# Varying a nanobody against a DUF1659 protein

Our target was a DUF1659 domain-containing protein from Bacillales.

Target sequence: MNPFVFQSATMTVFYQAGVDEHGEPVVKGTTYRNLVNTVTGAQIQTVAQALVGLTDFAYIESVKTQKDLIGV

Starting nanobody, numbered sequentially: QVQLQESGGGLVQAGGSLRLSCAASGITHDILLTAWYRQTPGKQRERIAIILGSGTTGYVDSVKGRFTISRDDAKNTMYLQMNSLIPEDTAVYYCNLELYEGDRLLEFWGRGTQVTVSS

Folding the sequences together gives this model.
């Protein structure tokens, strides 16, 4: 029996959005909500790369954040 | 077995609008994303709009604010509303669908529909 009850999940997609005045990368993150319980890392990477691929920005990585309730 | 069929293309004057449809059949797994691509002669296909299974959308800058991707899950149909068309939008437009079967990413394409924008 799994004591965790899925509540929600998000992904934050990090990408390089340019360079600053010192030549250092500018890193930004965009958070997407409503990930399903069964989402896999491969699925996240595929959709995150597709979203960043609509831009000239370079994909860096994604972070999944999940909330669970602990049942009785 | 997944099949995609586009419709709604045609000839339109600059400033006009068209709505493309993409009907999908044979879907056996949850859709990861659907997309519209376009291709002009001598160039590679360009992904111009996506809609994720969650409903999140994305667009390339050249169509942002003019094109709207949407879907009707009950009909398994995706749409591209194209407003404020310019001659540079002339292309063959393709519907694309991606899903996972286990660990394998599968990709399906429609046959394309021509959009021609005259000045």
């Amino acid at each position: 029996m799994n004591p965790f009850v899925f509540q929600s999940a998000t992904m934050t997609v990090f990408y390089q959005a340019g360079v600053d005045e010192h030549g250092e990368p500018v890193v930004k993150g965009t958070t997407y909500r409503n990930l399903v319980n069964t989402v896999t890392g491969a699925q996240i990477q595929t959709v995150a790369q597709a979203l960043v691929g609509l831009t000239d920005f370079a994909y860096i990585e994604s972070v999944k954040t999940q909330k669970d309730l602990i049942g009785v | 077995q997944v099949q995609l069929q586009e419709s709604g293309g045609g000839l339109v004057q600059a400033g006009g609008s068209l709505r493309l449809s993409c009907a999908a059949s044979g879907i056996t797994h949850d859709i990861l994303l659907t997309a519209w691509y376009r291709q002009t002669p001598g160039k590679q296909r360009e992904r111009i709009a996506i809609i994720l299974g969650s409903g999140t959308t994305g667009y390339v800058d050249s169509v942002k604010g003019r094109f709207t991707i949407s879907r009707d899950d009950a009909k398994n149909t995706m749409y591209l509303q194209m407003n404020s068309l310019i001659p540079e939008d002339t292309a063959v437009y393709y519907c694309n669908l991606e899903l996972y079967e286990g660990d394998r990413l599968l990709e399906f394409w429609g046959r394309g529909t021509q959009v021609t924008v005259s000045s």

Every structure and outcome here was computed rather than measured, so the predicted effects on binding may be mistaken.

## 1. T56S, Y59F, Y100L

We began with three nanobody positions. Thr56 lay against the target's Tyr32, and Tyr59 grazed its Leu54. Tyr100, in CDR3, covered the target's Ala42 and Gln43 and hydrogen-bonded to Thr46.

The variant ranked far worse than its parent, the best design so far, and could not be placed reliably. Leucine cannot make that hydrogen bond, which may have contributed.

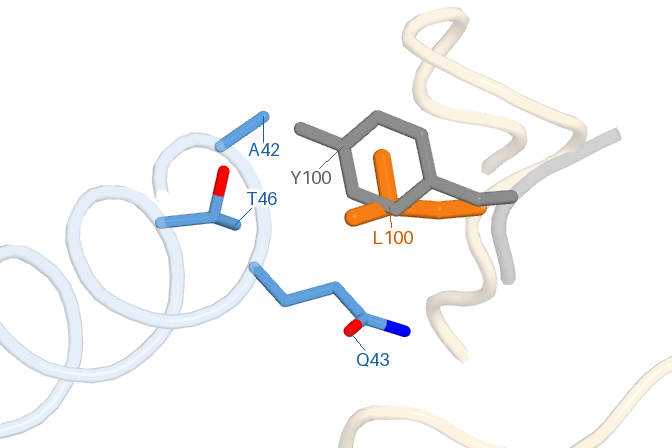
Y100L beside target Ala42, Gln43 and Thr46, with the old side chain gray, the new one orange and target residues blue. The close-ups each come from a single predicted structure, whose polar contacts are dashed; the discussion ignores those that don't recur across predictions.

## 2. L33F, Y100K

The nanobody's Leu33, in CDR1, only brushed the target's Val47 and Ala50, while Tyr100 sat on Ala42, Gln43 and Thr46.

Predicted binding was far weaker, with no dependable binding geometry. A flexible, charged lysine seemed a poor substitute for a ring, though the bulkier phenylalanine could also have interfered.

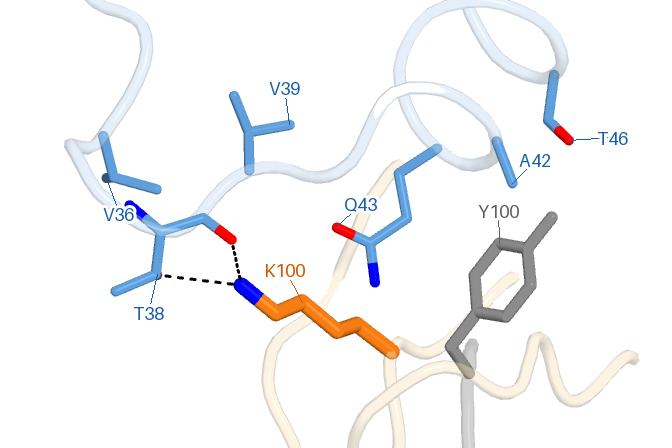
Y100K near target Ala42, Gln43 and Thr46.

## 3. L32I, I50F, E98G

Now consider two nonpolar contacts along the target's helix. Nanobody Leu32 rested on Gln43, Thr46 and Val47, and Ile50 on Ala50, Leu51 and Leu54. The nanobody's Glu98 just reached Thr46.

These mutations were predicted to destabilize the complex severely, and its arrangement became uncertain. Perhaps the reshaped side chains fitted the helix poorly, or glycine loosened CDR3.

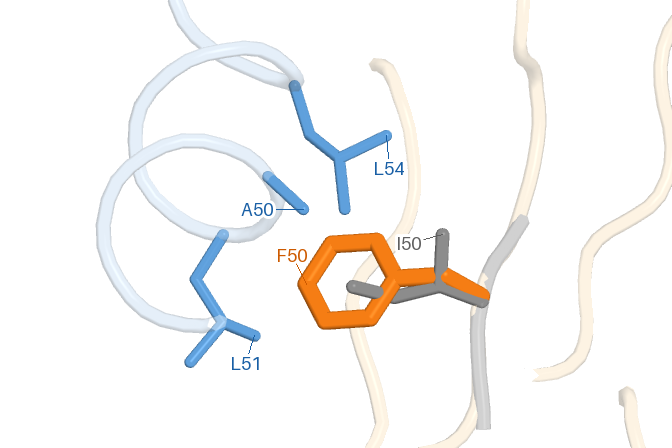
I50F, laid onto the parent's pose, with target Ala50, Leu51 and Leu54.

## 4. G58I, Y59W, Y100K

In the nanobody's CDR2, Gly58 and Tyr59 both skimmed target Leu54. Tyr100 supplied the hydrogen bond to target Thr46.

This combination ranked far worse and had no trustworthy placement. Crowding near Leu54 and loss of the tyrosine ring were both plausible causes.

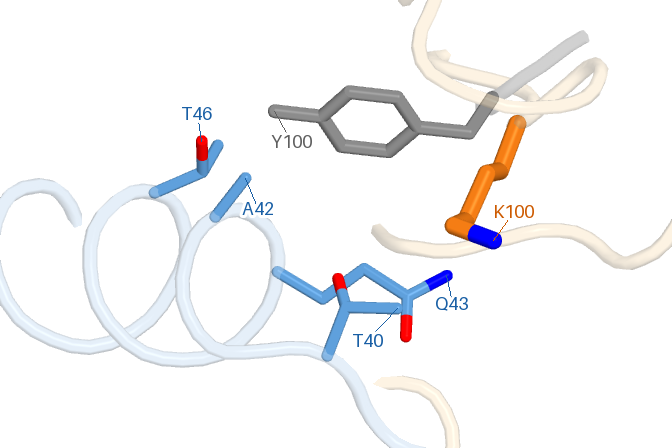
Y100K, overlaid on the parent's pose, near target Ala42, Gln43 and Thr46.

## 5. I50H, Y59K, L105I

Nanobody Ile50 covered the target's Ala50, Leu51 and Leu54. Tyr59 and Leu105 made glancing contact with target Leu54 and Thr46, respectively.

Predicted binding fell steeply, and the docking was unresolved. I suspect that polar histidine and charged lysine were ill suited to this greasy patch.

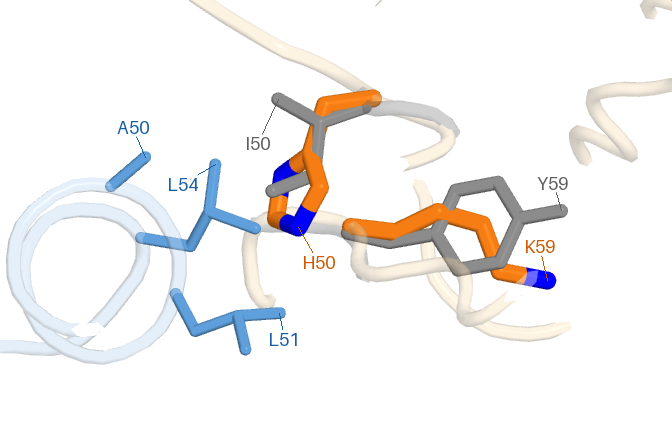
I50H and Y59K, placed on the parent's pose, beside target Ala50, Leu51 and Leu54.

## 6. Y59W, E98A, Y100W

Here the nanobody's Tyr59 and Glu98 were marginal neighbors of target Leu54 and Thr46, while Tyr100 engaged Ala42, Gln43 and Thr46.

The variant ranked far worse, without a convincing bound structure. Tryptophan kept both tyrosine positions aromatic, but its larger ring may have been hard to accommodate.

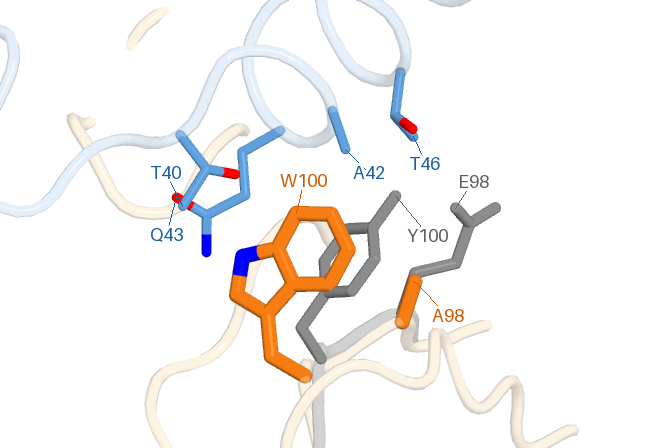
Y100W and E98A, superimposed on the parent's pose, near target Ala42, Gln43 and Thr46.

## 7. T34M, T56A

The nanobody's Thr34 had no consistent contact with the target. Its Thr56 leaned on Tyr32, in a target strand.

The pair was predicted to stabilize the complex, and this variant became the parent. Met34 made no consistent contact either, Ala56 only grazed Tyr32, and nanobody Ile50 lost its packing on target Leu51. So the contacts did not explain the gain. Methionine might have acted through the nanobody's own structure.

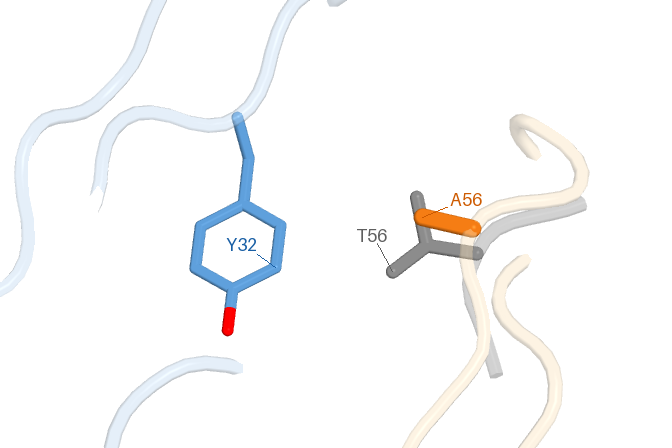
T56A next to target Tyr32.

## 8. L33F, S54D, A56T

Nanobody Leu33 lightly touched the target's Val47 and Ala50, Ser54 its Arg33 and Asn34, and Ala56 its Tyr32.

Predicted binding was much weaker. Yet Phe33 packed against target Ala50, Thr56 regained its hold on Tyr32, and the nanobody's framework Arg47 gained a hydrogen bond to the Ala50 backbone. Asp54 only brushed target Arg33, so its charge may have gone uncompensated. Notice that added contacts did not guarantee a better ranking.

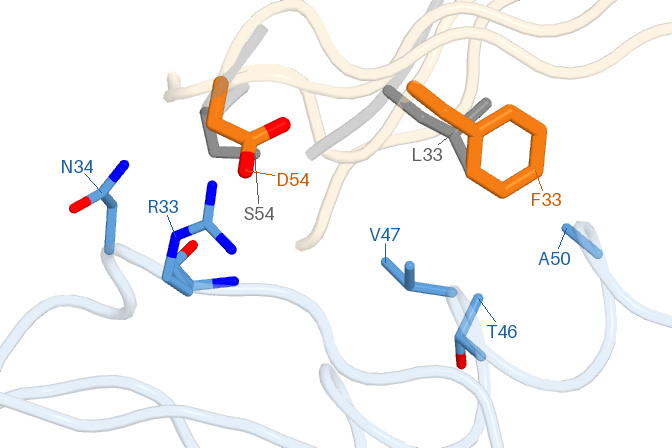
L33F and S54D with target Arg33, Asn34, Val47 and Ala50.

## 9. L52E, Y100F

The nanobody's Leu52 sat against target Val47, and its Tyr100 hydrogen-bonded to target Thr46.

This variant ranked far below the parent, and its position on the target was unclear. Glutamate brought charge to a nonpolar contact while phenylalanine removed the hydroxyl. Either could have been costly.

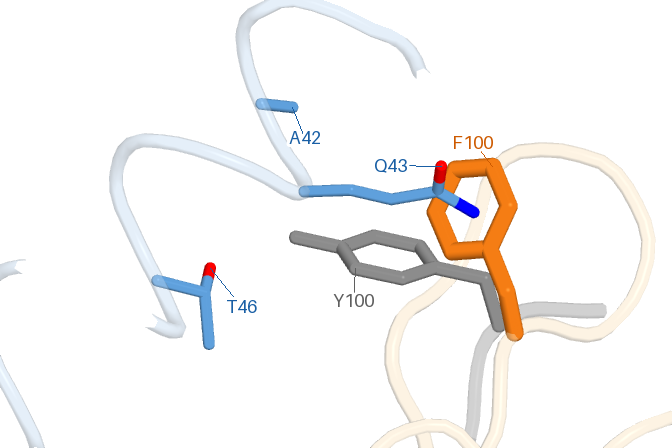
Y100F, laid onto the parent's pose, with target Ala42, Gln43 and Thr46.

## 10. I50L, L52I, S54T

All three mutations lay in CDR2. Nanobody Ile50 rested on the target's Ala50 and Leu54, Leu52 met Val47, and Ser54 skimmed Arg33 and Asn34.

Predicted binding was stronger, and all three were carried into the new parent. Leu50 reached target Leu51 as well as Ala50 and Leu54, Ile52 kept Val47, and Thr54 added a light touch on Leu35. Nanobody Arg47 stopped packing on Ala50. Shifting the side-chain branches probably improved the nonpolar fit, though no single mutation could be credited.

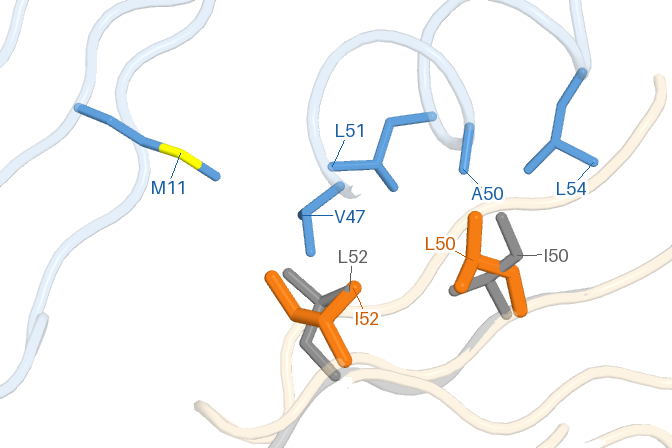
I50L and L52I against target Val47, Ala50, Leu51 and Leu54.

## 11. L32M, T57V, L105Y

In this parent, nanobody Leu32 lay across the target's Gln43, Thr46 and Val47. Thr57 grazed target Leu51, and Leu105 pressed on Thr46.

The variant ranked worse. Met32 kept the same partners and nanobody Arg47 returned to target Ala50, but Val57 had no lasting contact and Tyr105 only brushed Thr46. Looser packing at these edges may have accounted for the decline.

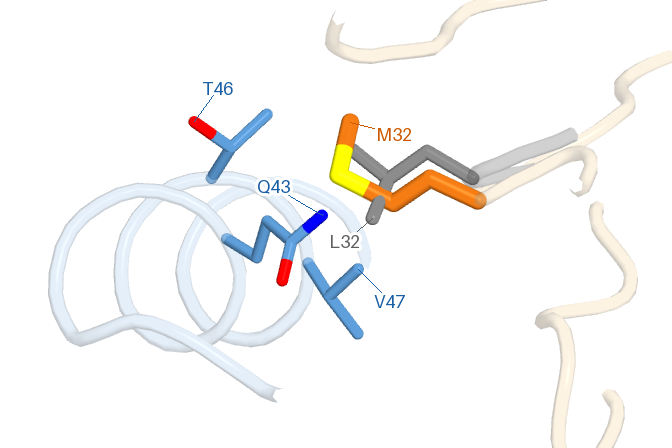
L32M beside target Gln43, Thr46 and Val47.

## 12. L50G, Y100E

Nanobody Leu50 spanned the target's Ala50, Leu51 and Leu54, and Tyr100 spanned Ala42, Gln43 and Thr46.

The mutations were predicted to destabilize the complex greatly, leaving no credible docking. Removing one side chain and trading a ring for a charge probably undermined both ends of the helical contact.

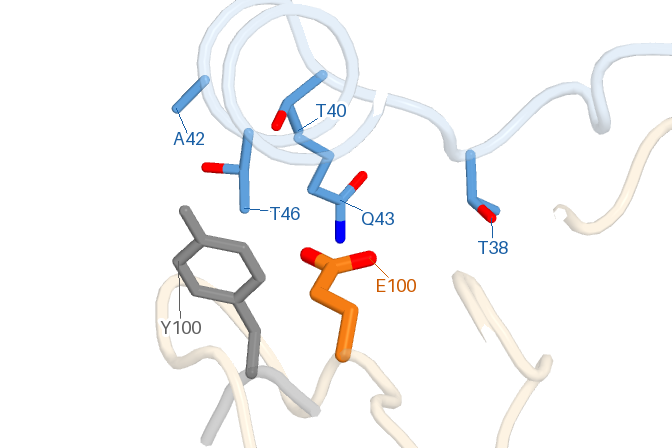
Y100E near target Ala42, Gln43 and Thr46.

## 13. G58V, Y59M

The nanobody's Gly58 lay just within reach of target Leu51 and Leu54, and Tyr59 just within reach of Leu54.

Predicted binding dropped sharply. Val58 packed on both leucines and Met59 still grazed Leu54, but nanobody Asp61 now sat near target Asp56. Repulsion between those acids, or strain from replacing glycine, may have outweighed the new packing.

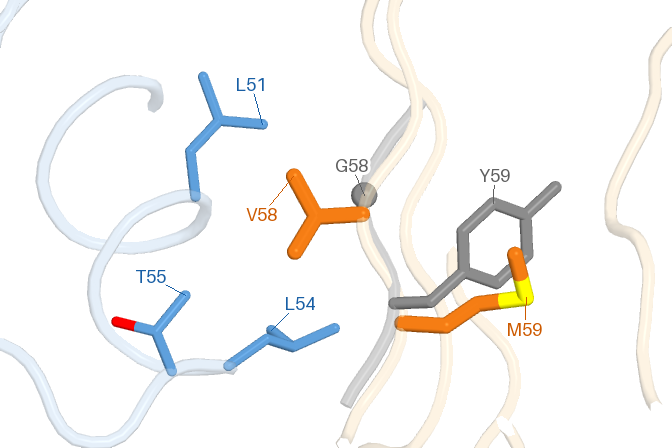
G58V and Y59M with target Leu51, Leu54 and Thr55.

## 14. L32S, Y100W, L105F

Nanobody Leu32, Tyr100 and Leu105 all converged on target Thr46. Leu32 also covered Gln43 and Val47, and Tyr100 covered Ala42 and Gln43.

The result ranked far worse. Ser32 only skimmed Gln43 and Val47, Trp100 kept its packing but lost the hydrogen bond, and Phe105 just reached Thr46. Although nanobody Arg47 regained target Ala50, the weakened grip around Thr46 was the likely cost.

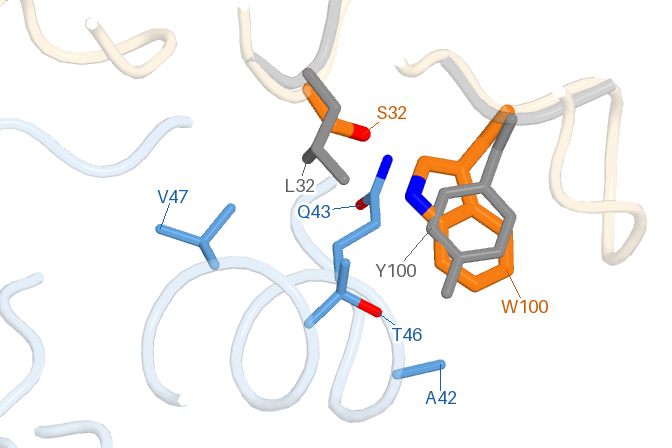
Y100W and L32S beside target Ala42, Gln43, Thr46 and Val47.

## 15. G58N, Y100L

Nanobody Gly58 bordered the target's Leu51 and Leu54, while Tyr100 held Ala42, Gln43 and Thr46.

Binding was predicted to be far weaker, and no reliable arrangement emerged. Asparagine put a polar group beside two leucines, and Leu100 offered neither ring nor hydroxyl. Their effects could not be separated.

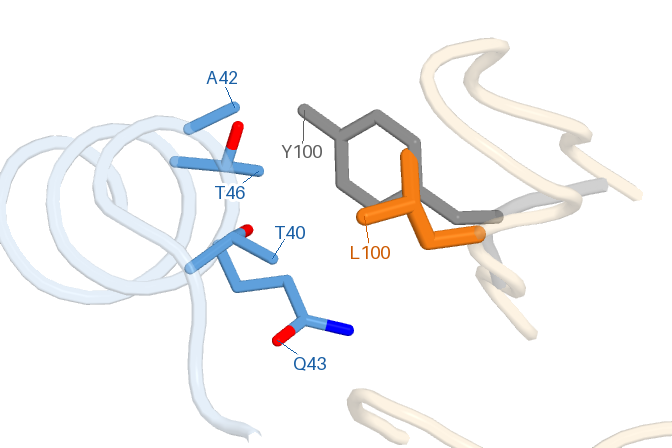
Y100L, overlaid on the parent's pose, near target Ala42, Gln43 and Thr46.

## 16. I52L, T54D, G58A

The nanobody's Ile52 rested on target Val47. Thr54 brushed the target's Arg33, Asn34 and Leu35, and Gly58 its Leu51 and Leu54.

This variant ranked much worse. Leu52 and Ala58 kept similar contacts, but Asp54 grazed only Arg33. Elsewhere, nanobody Ala56 lost the packing on target Tyr32 it had in this parent, while Arg47 regained target Ala50. Aspartate or the loss of glycine may have shifted CDR2 away from the strand.

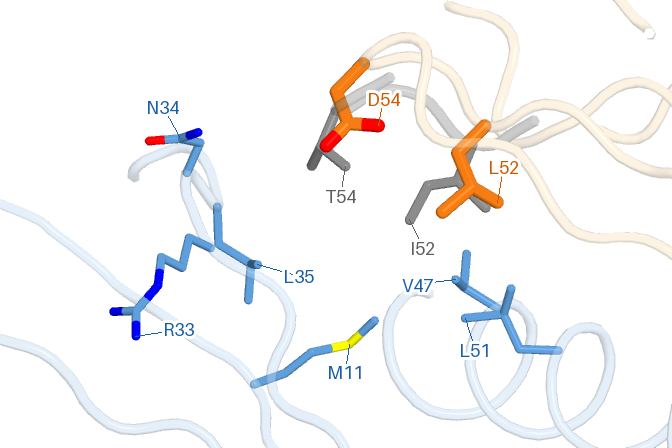
I52L and T54D with target Arg33, Asn34, Leu35 and Val47.

## 17. T54I, Y100H

Nanobody Thr54 lightly met the target's Arg33, Asn34 and Leu35. Tyr100 lay on Ala42 and Gln43 and bonded to Thr46.

Predicted binding was weaker. Ile54 packed on target Tyr32 and Leu35, and His100 kept all of tyrosine's partners, including the hydrogen bond. These contacts offered no clear reason for the loss.

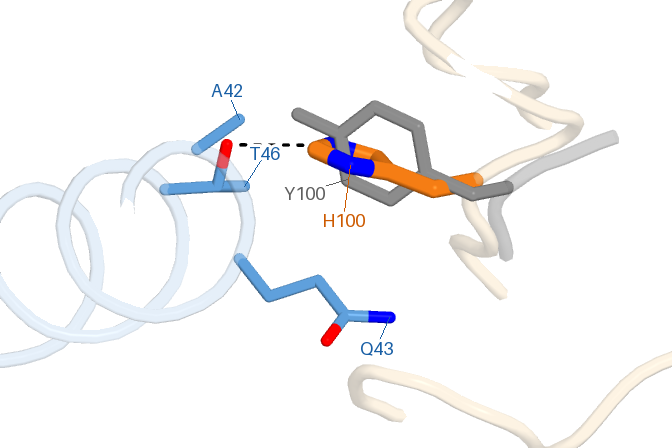
Y100H with target Ala42, Gln43 and Thr46.

## 18. L50I, Y100V

Nanobody Leu50 covered the target's Ala50, Leu51 and Leu54, and Tyr100 its Ala42, Gln43 and Thr46.

The pair was predicted to destabilize the complex. Ile50 kept the same partners and nanobody Arg47 regained target Ala50, but Val100 retained only Gln43. Valine's shorter reach and missing hydrogen bond were plausible causes.

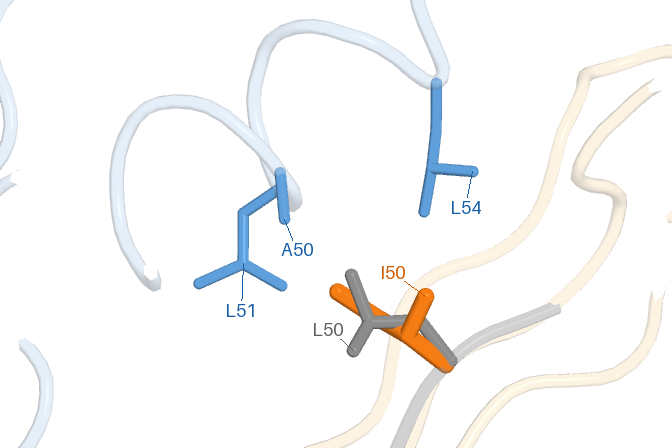
L50I against target Ala50, Leu51 and Leu54.

## The resulting design

Variant 10 was the overall best, carrying T34M, I50L, L52I, S54T and T56A. It ranked far better than the starting nanobody, and its interface was predicted with confidence.

Final sequence: QVQLQESGGGLVQAGGSLRLSCAASGITHDILLMAWYRQTPGKQRERIALIIGTGATGYVDSVKGRFTISRDDAKNTMYLQMNSLIPEDTAVYYCNLELYEGDRLLEFWGRGTQVTVSS

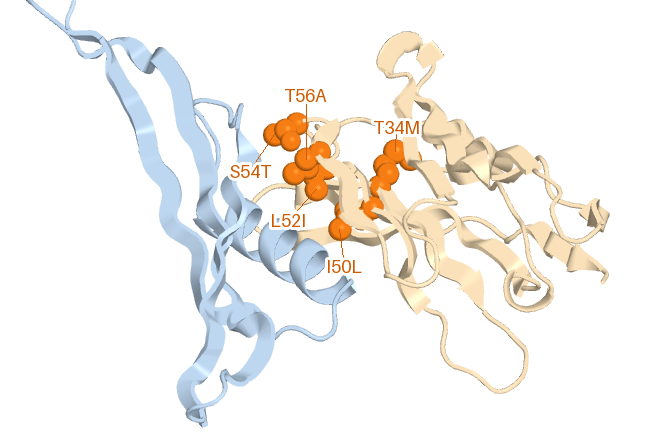
The whole final complex, with the target pale blue, the nanobody pale orange and side chains differing from the start as orange spheres.

## What this target wants

So, what should you take away? The predictions favored medium-sized aliphatic side chains along the target's helix: nanobody Leu32 on Gln43, Thr46 and Val47, Ile52 on Val47, Leu50 on Ala50, Leu51 and Leu54, and Leu105 on Thr46. Framework Arg47 and Val60 also covered target Leu54, while the small Ala56 met target Tyr32.

They also favored nanobody Tyr100, with its ring over target Ala42 and Gln43 and a hydrogen bond to Thr46. Every variant replacing it ranked worse, though each carried other mutations too.

With that same caution, the predictions argued against polar or charged residues at nanobody positions 50 and 52, aspartate at 54, aromatic rings at 33 and 105, and replacing Gly58 or Tyr59. They favored modest changes of shape in CDR2, and extra contacts alone were a poor guide.